Researcher: The target is a phospholipase/carboxylesterase/thioesterase domain-containing protein from Actinomycetota: MIRELGFPDRETFTASYERASAWLDGLDFPPERTVIGGFSQGAVMSYALGLGADRPRPAGILALSGFVPTVGGFTLDLERPLPPIAIGHGTYDPVIGVDWGRQARERLEAVGADVLYREYPLPHTIDPGFLAELQHWIQQTFSAGSSAPAASREPS

The starting binder is a nanobody, numbered sequentially: QVQLVESGGGSVQAGGSLRLSCAASGSTYSIFLMGWFRQAPGKEREGVAALFTFSGGTYYANSVKGRFTVSLDNAKNTVYLQMNSLKPEDTALYYCAAQTIEFFVLGPFGSYTYWGQGTQVTVSA

How does it sit?

Modeller: Every structure and outcome here is computed, not measured. The binder's CDR3 runs along the target's strands, with E102, F104 and L106 making backbone hydrogen bonds to target F39, G37 and V35, while its nonpolar side chains settle among strands and helices. CDR2 rests against the target helix bearing L131, Q135 and I138.

Researcher: Binder T53 has no lasting contact, and G107 grazes target F29, R33 and F142. Is the binder worse after T53V+G107S?

Modeller: No, it is predicted to bind better, and becomes the incumbent, the design that further mutations build on. S107 rests against target F29 and T34, hydrogen bonding to T34 and the R33 backbone. V53 makes no steady contact, so serine seems the likelier contributor, but the trial does not separate them.

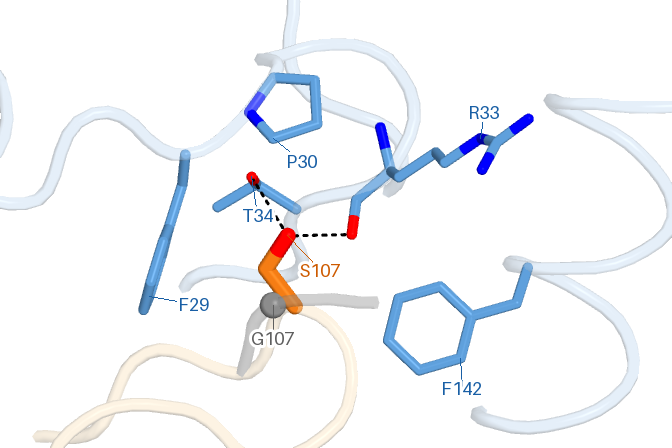
G107S beside target F29, R33 and T34, with the old residue gray, the new orange and the target blue. Dashes in these pictures mark polar contacts in a single prediction; some don't hold up in repeat predictions, and the text doesn't count them.

Researcher: Binder F103 lies against target W23, I36, G42 and L49, and S111 against W23 and L27. Is F103N+S111L stronger or weaker than the incumbent?

Modeller: Far weaker, by prediction, and its placement is too uncertain to read contacts. A polar asparagine in that oily pocket is a plausible cause, though leucine may contribute.

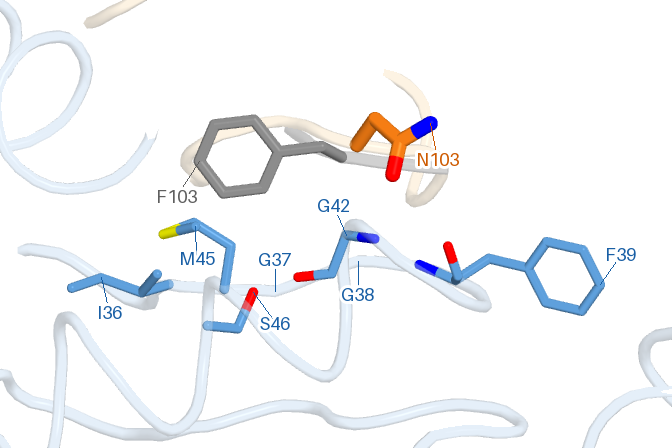
F103N near target I36, G42 and M45.

Researcher: Does F103H alone, in that same pocket, compromise recognition?

Modeller: Yes, predicted recognition suffers badly. Histidine only brushes target G37, G38 and G42. Its smaller, more polar ring probably cannot replace phenylalanine's hydrophobic packing.

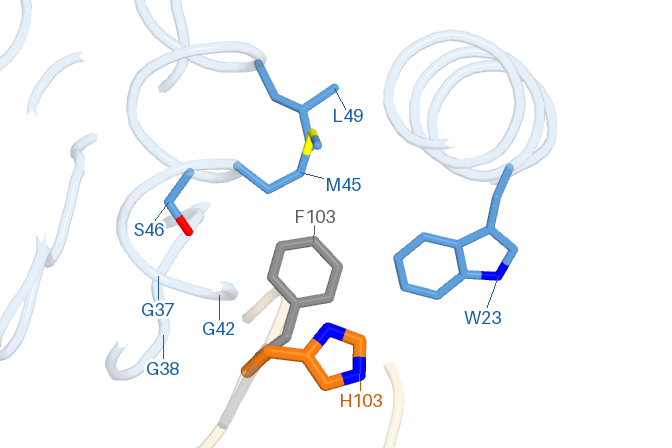
F103H near target G37, G38 and G42.

Researcher: Binder F104 covers target G37, G38 and L62. Is the binder worse after F104T?

Modeller: Yes, it is expected to bind far worse. The backbone bond to target G37 survives, but the packing disappears. Glycines leave a strand's face open, and threonine seems too short to cover it.

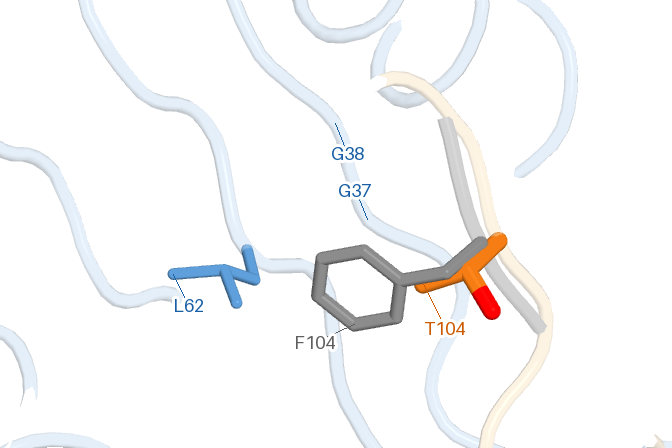
F104T beside target G37, G38 and L62.

Researcher: Binder S111 touches target W23 and L27. Is S111I stronger or weaker than the incumbent?

Modeller: Neither, its predicted binding is about on par, so the incumbent stays. Isoleucine keeps only target L27, and binder S107 loses its bond to target R33. Extra hydrophobic bulk apparently brings no net benefit here.

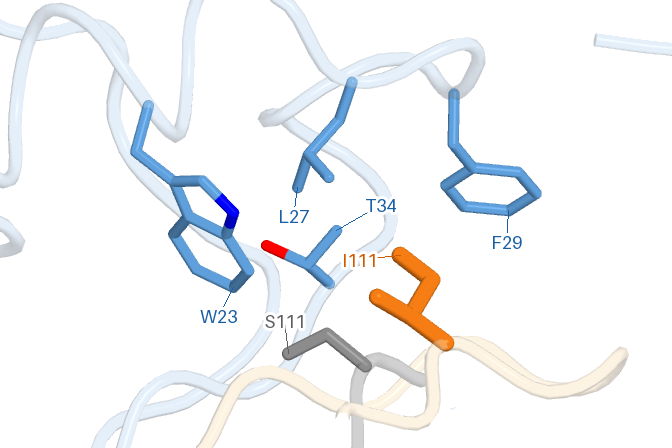
S111I near target W23, L27 and F29.

Researcher: Binder G110 skims target F29, beside S111 on target W23 and L27. Does G110I+S111L compromise recognition?

Modeller: Yes, modelled recognition is poorer. The binder shifts, I110 finds no lasting partner, and L111 keeps only target L27. The loop may need glycine's flexibility or lack room for two larger side chains.

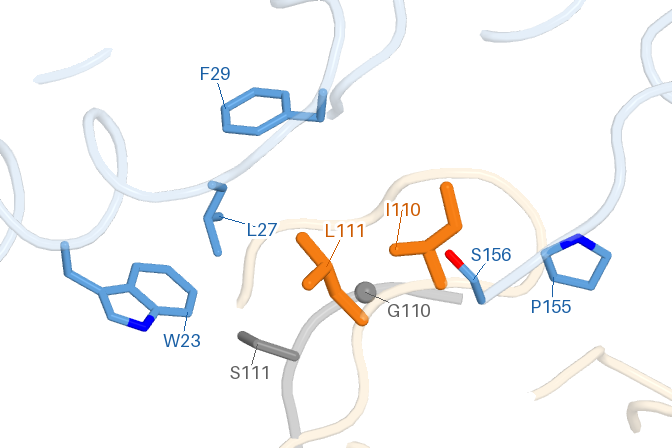
G110I+S111L near target W23, L27 and F29.

Researcher: S111P replaces the same serine on target W23 and L27. Is the binder worse for it?

Modeller: No, it is predicted to bind better, and becomes the incumbent. Proline keeps both contacts and adds target F29, although binder S107 loses its bond to target R33 and its packing against T34. Since isoleucine brings no gain, proline's compact shape or stiffened backbone probably matters more than hydrophobicity alone.

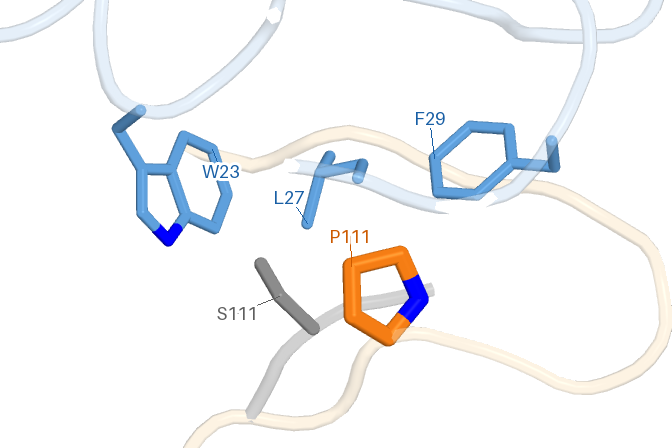
S111P beside target W23, L27 and F29.

Researcher: Binder L106 nestles against target I138 and F142. Is L106K stronger or weaker than the incumbent?

Modeller: Much weaker in the predictions. Lysine retains the backbone bond to target V35 and the contact with F142, but loses I138. Placing a charge among these nonpolar residues is probably costly.

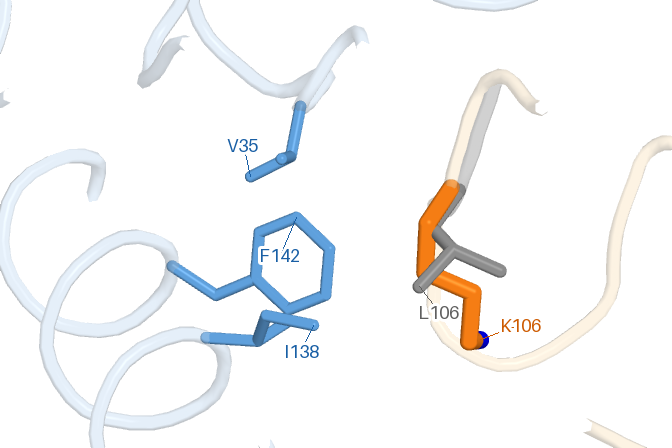
L106K beside target V35, I138 and F142.

Researcher: Binder F52 leans on target Q135, I138 and Q139. Does F52S compromise recognition?

Modeller: Yes, predicted recognition falls sharply. Serine holds no steady contact, the pose moves, and binder F54 and S55 both leave target A132. The ring seems to brace CDR2 against the helix.

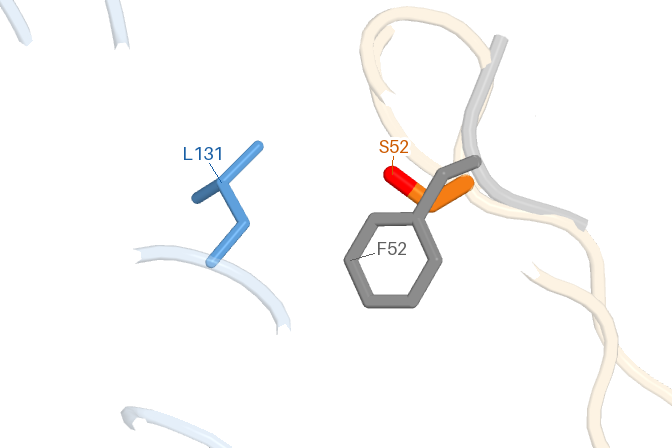
F52S near target L131, with the old binder laid onto the new pose.

Researcher: Binder E102 meets target F39 through a backbone hydrogen bond. Is the binder worse after E102V?

Modeller: Yes, computed binding is far worse. The backbone bond remains, and the contacts do not explain the loss.

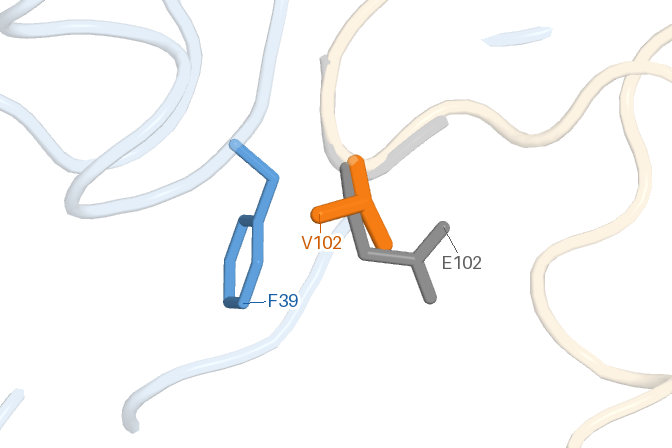
E102V beside target F39.

Researcher: Binder S55 touches target A132 and hydrogen bonds to Q135, while E102 pairs with target F39. Is S55L+E102W stronger or weaker than the incumbent?

Modeller: Far weaker, as modelled, with no reliable docking position. Leucine cannot make serine's side-chain hydrogen bond, and either larger residue might crowd the interface, but their effects cannot be separated.

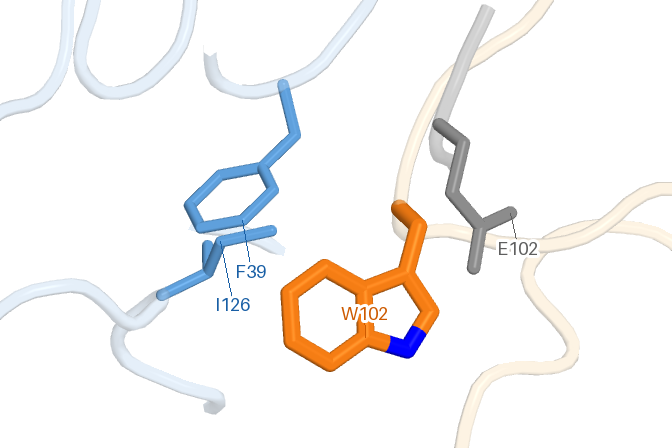
E102W near target F39 and I126, with the variant laid onto the earlier design's pose.

Researcher: Binder S107 touches target F29, and P111 touches target W23, L27 and F29. Does reverting them with S107G+P111S compromise recognition?

Modeller: Yes, severely, according to the prediction. G107 makes only glancing contacts, S111 keeps just target F29, and binder P108 leaves target F142. T53V is still present, which suggests it cannot sustain the gains alone.

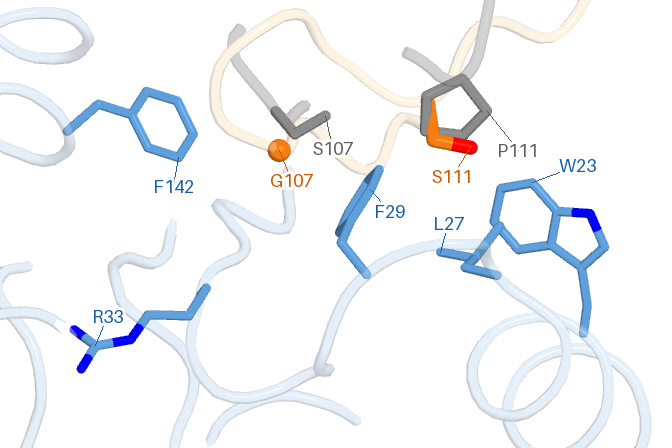
S107G+P111S near target W23, L27, F29 and R33.

Researcher: Binder F32 and Y59 lightly brush target I138 and Q139, respectively. Is the binder worse after F32I+Y59I?

Modeller: Yes, it is expected to bind worse. I32 has no stable contact, I59 still grazes target Q139, and binder I101 loses target L131. The aromatics may support neighbouring loops, though these small contact changes explain little.

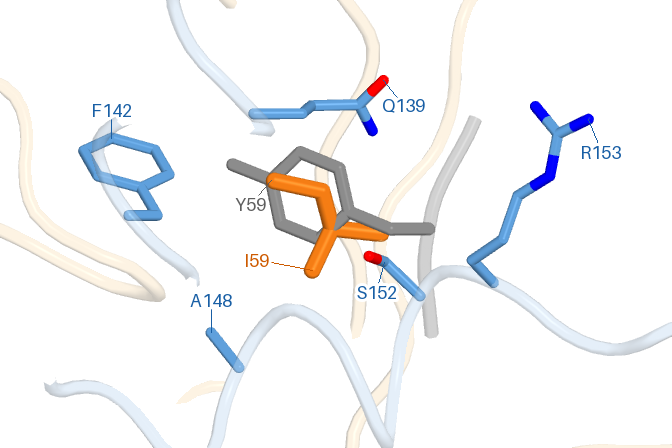
Y59I near target Q139 and F142.

Researcher: Binder F52 meets target Q135, I138 and Q139, and F103 now sits among target I36, G42, M45 and L49. Is F52L+F103L stronger or weaker than the incumbent?

Modeller: Predicted binding is much weaker. L103 stays in the pocket, touching target W23, G42, M45 and L49, while L52 loses hold of the helix. Hydrophobicity alone seems insufficient at one or both positions.

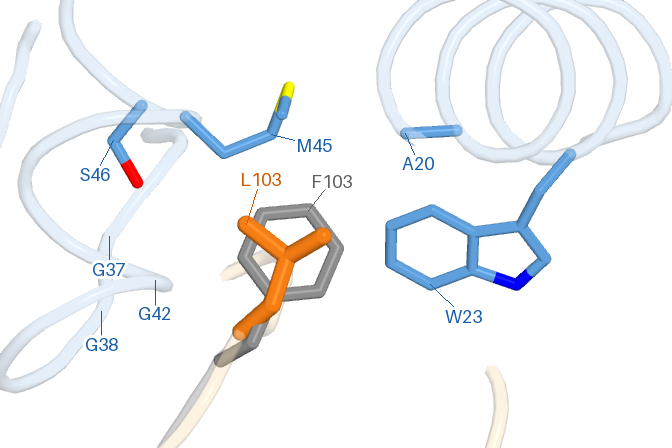
F103L near target W23, G42 and M45.

Researcher: Binder S55 contacts target A132 and Q135, whereas F109 has no steady partner. Does S55F+F109L compromise recognition?

Modeller: Yes, computed recognition is far poorer, and no dependable pose emerges. Phenylalanine may be too bulky so near the helix, as leucine may be at 55, but neither appears as a single mutation.

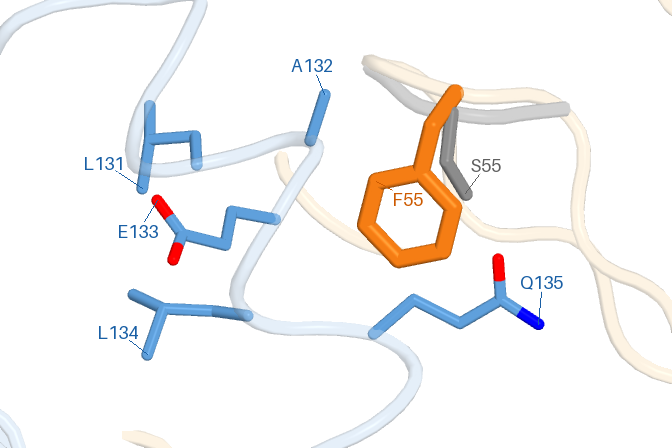
S55F near target A132 and Q135, with the variant laid onto the earlier design's pose.

Researcher: Binder F104 lies over target G37, G38 and L62, and P108 against target F142. Is the binder worse after F104Q+P108M?

Modeller: Yes, it is predicted to bind far worse and cannot be placed with confidence. Losing the aromatic cover over the glycines would fit the F104T result, though removing proline could also loosen the loop.

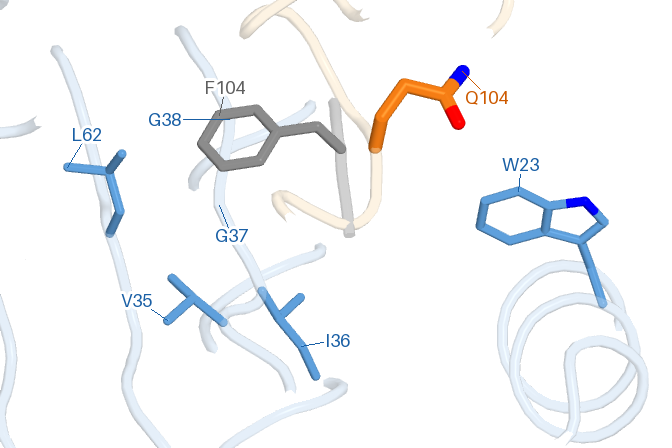
F104Q near target G37, G38 and L62.

Researcher: Which design is best overall?

Modeller: T53V+G107S+S111P, which has a confidently modelled interface and is predicted to bind far better than the start: QVQLVESGGGSVQAGGSLRLSCAASGSTYSIFLMGWFRQAPGKEREGVAALFVFSGGTYYANSVKGRFTVSLDNAKNTVYLQMNSLKPEDTALYYCAAQTIEFFVLSPFGPYTYWGQGTQVTVSA

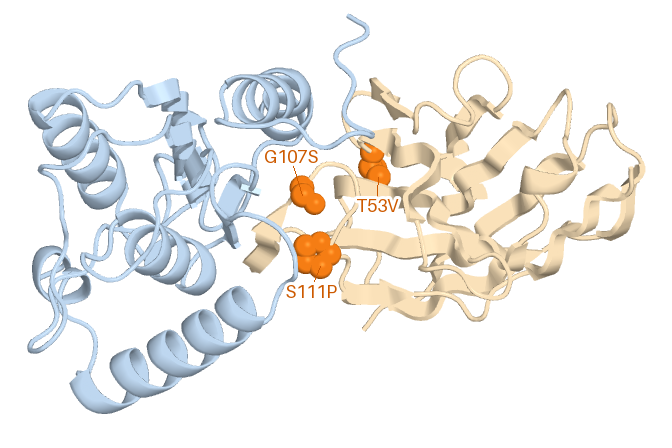
The final complex, with the target pale blue, the binder pale orange and the side chains of T53V+G107S+S111P as orange spheres.

Researcher: What does this target want from a binder?

Modeller: The predictions favor a CDR3 whose backbone pairs with target V35, G37 and F39 while its side chains cover the surrounding hydrophobic surface. That means phenylalanine at binder 103 for the pocket, phenylalanine at 104 over the glycines, and leucine at 106 against target I138 and F142. Glutamate is preferred at binder 102, for reasons the contacts do not reveal.

Near target W23, L27 and F29, they favor proline at binder 111, alongside serine at 107 and probably glycine at 110. In CDR2, they favor an aromatic at 52 and, less certainly, a small hydrogen-bonding residue at 55. They argue against shrinking the aromatic anchors, putting polar or charged groups in the hydrophobic sites, and adding bulk simply because the nearby surface is nonpolar.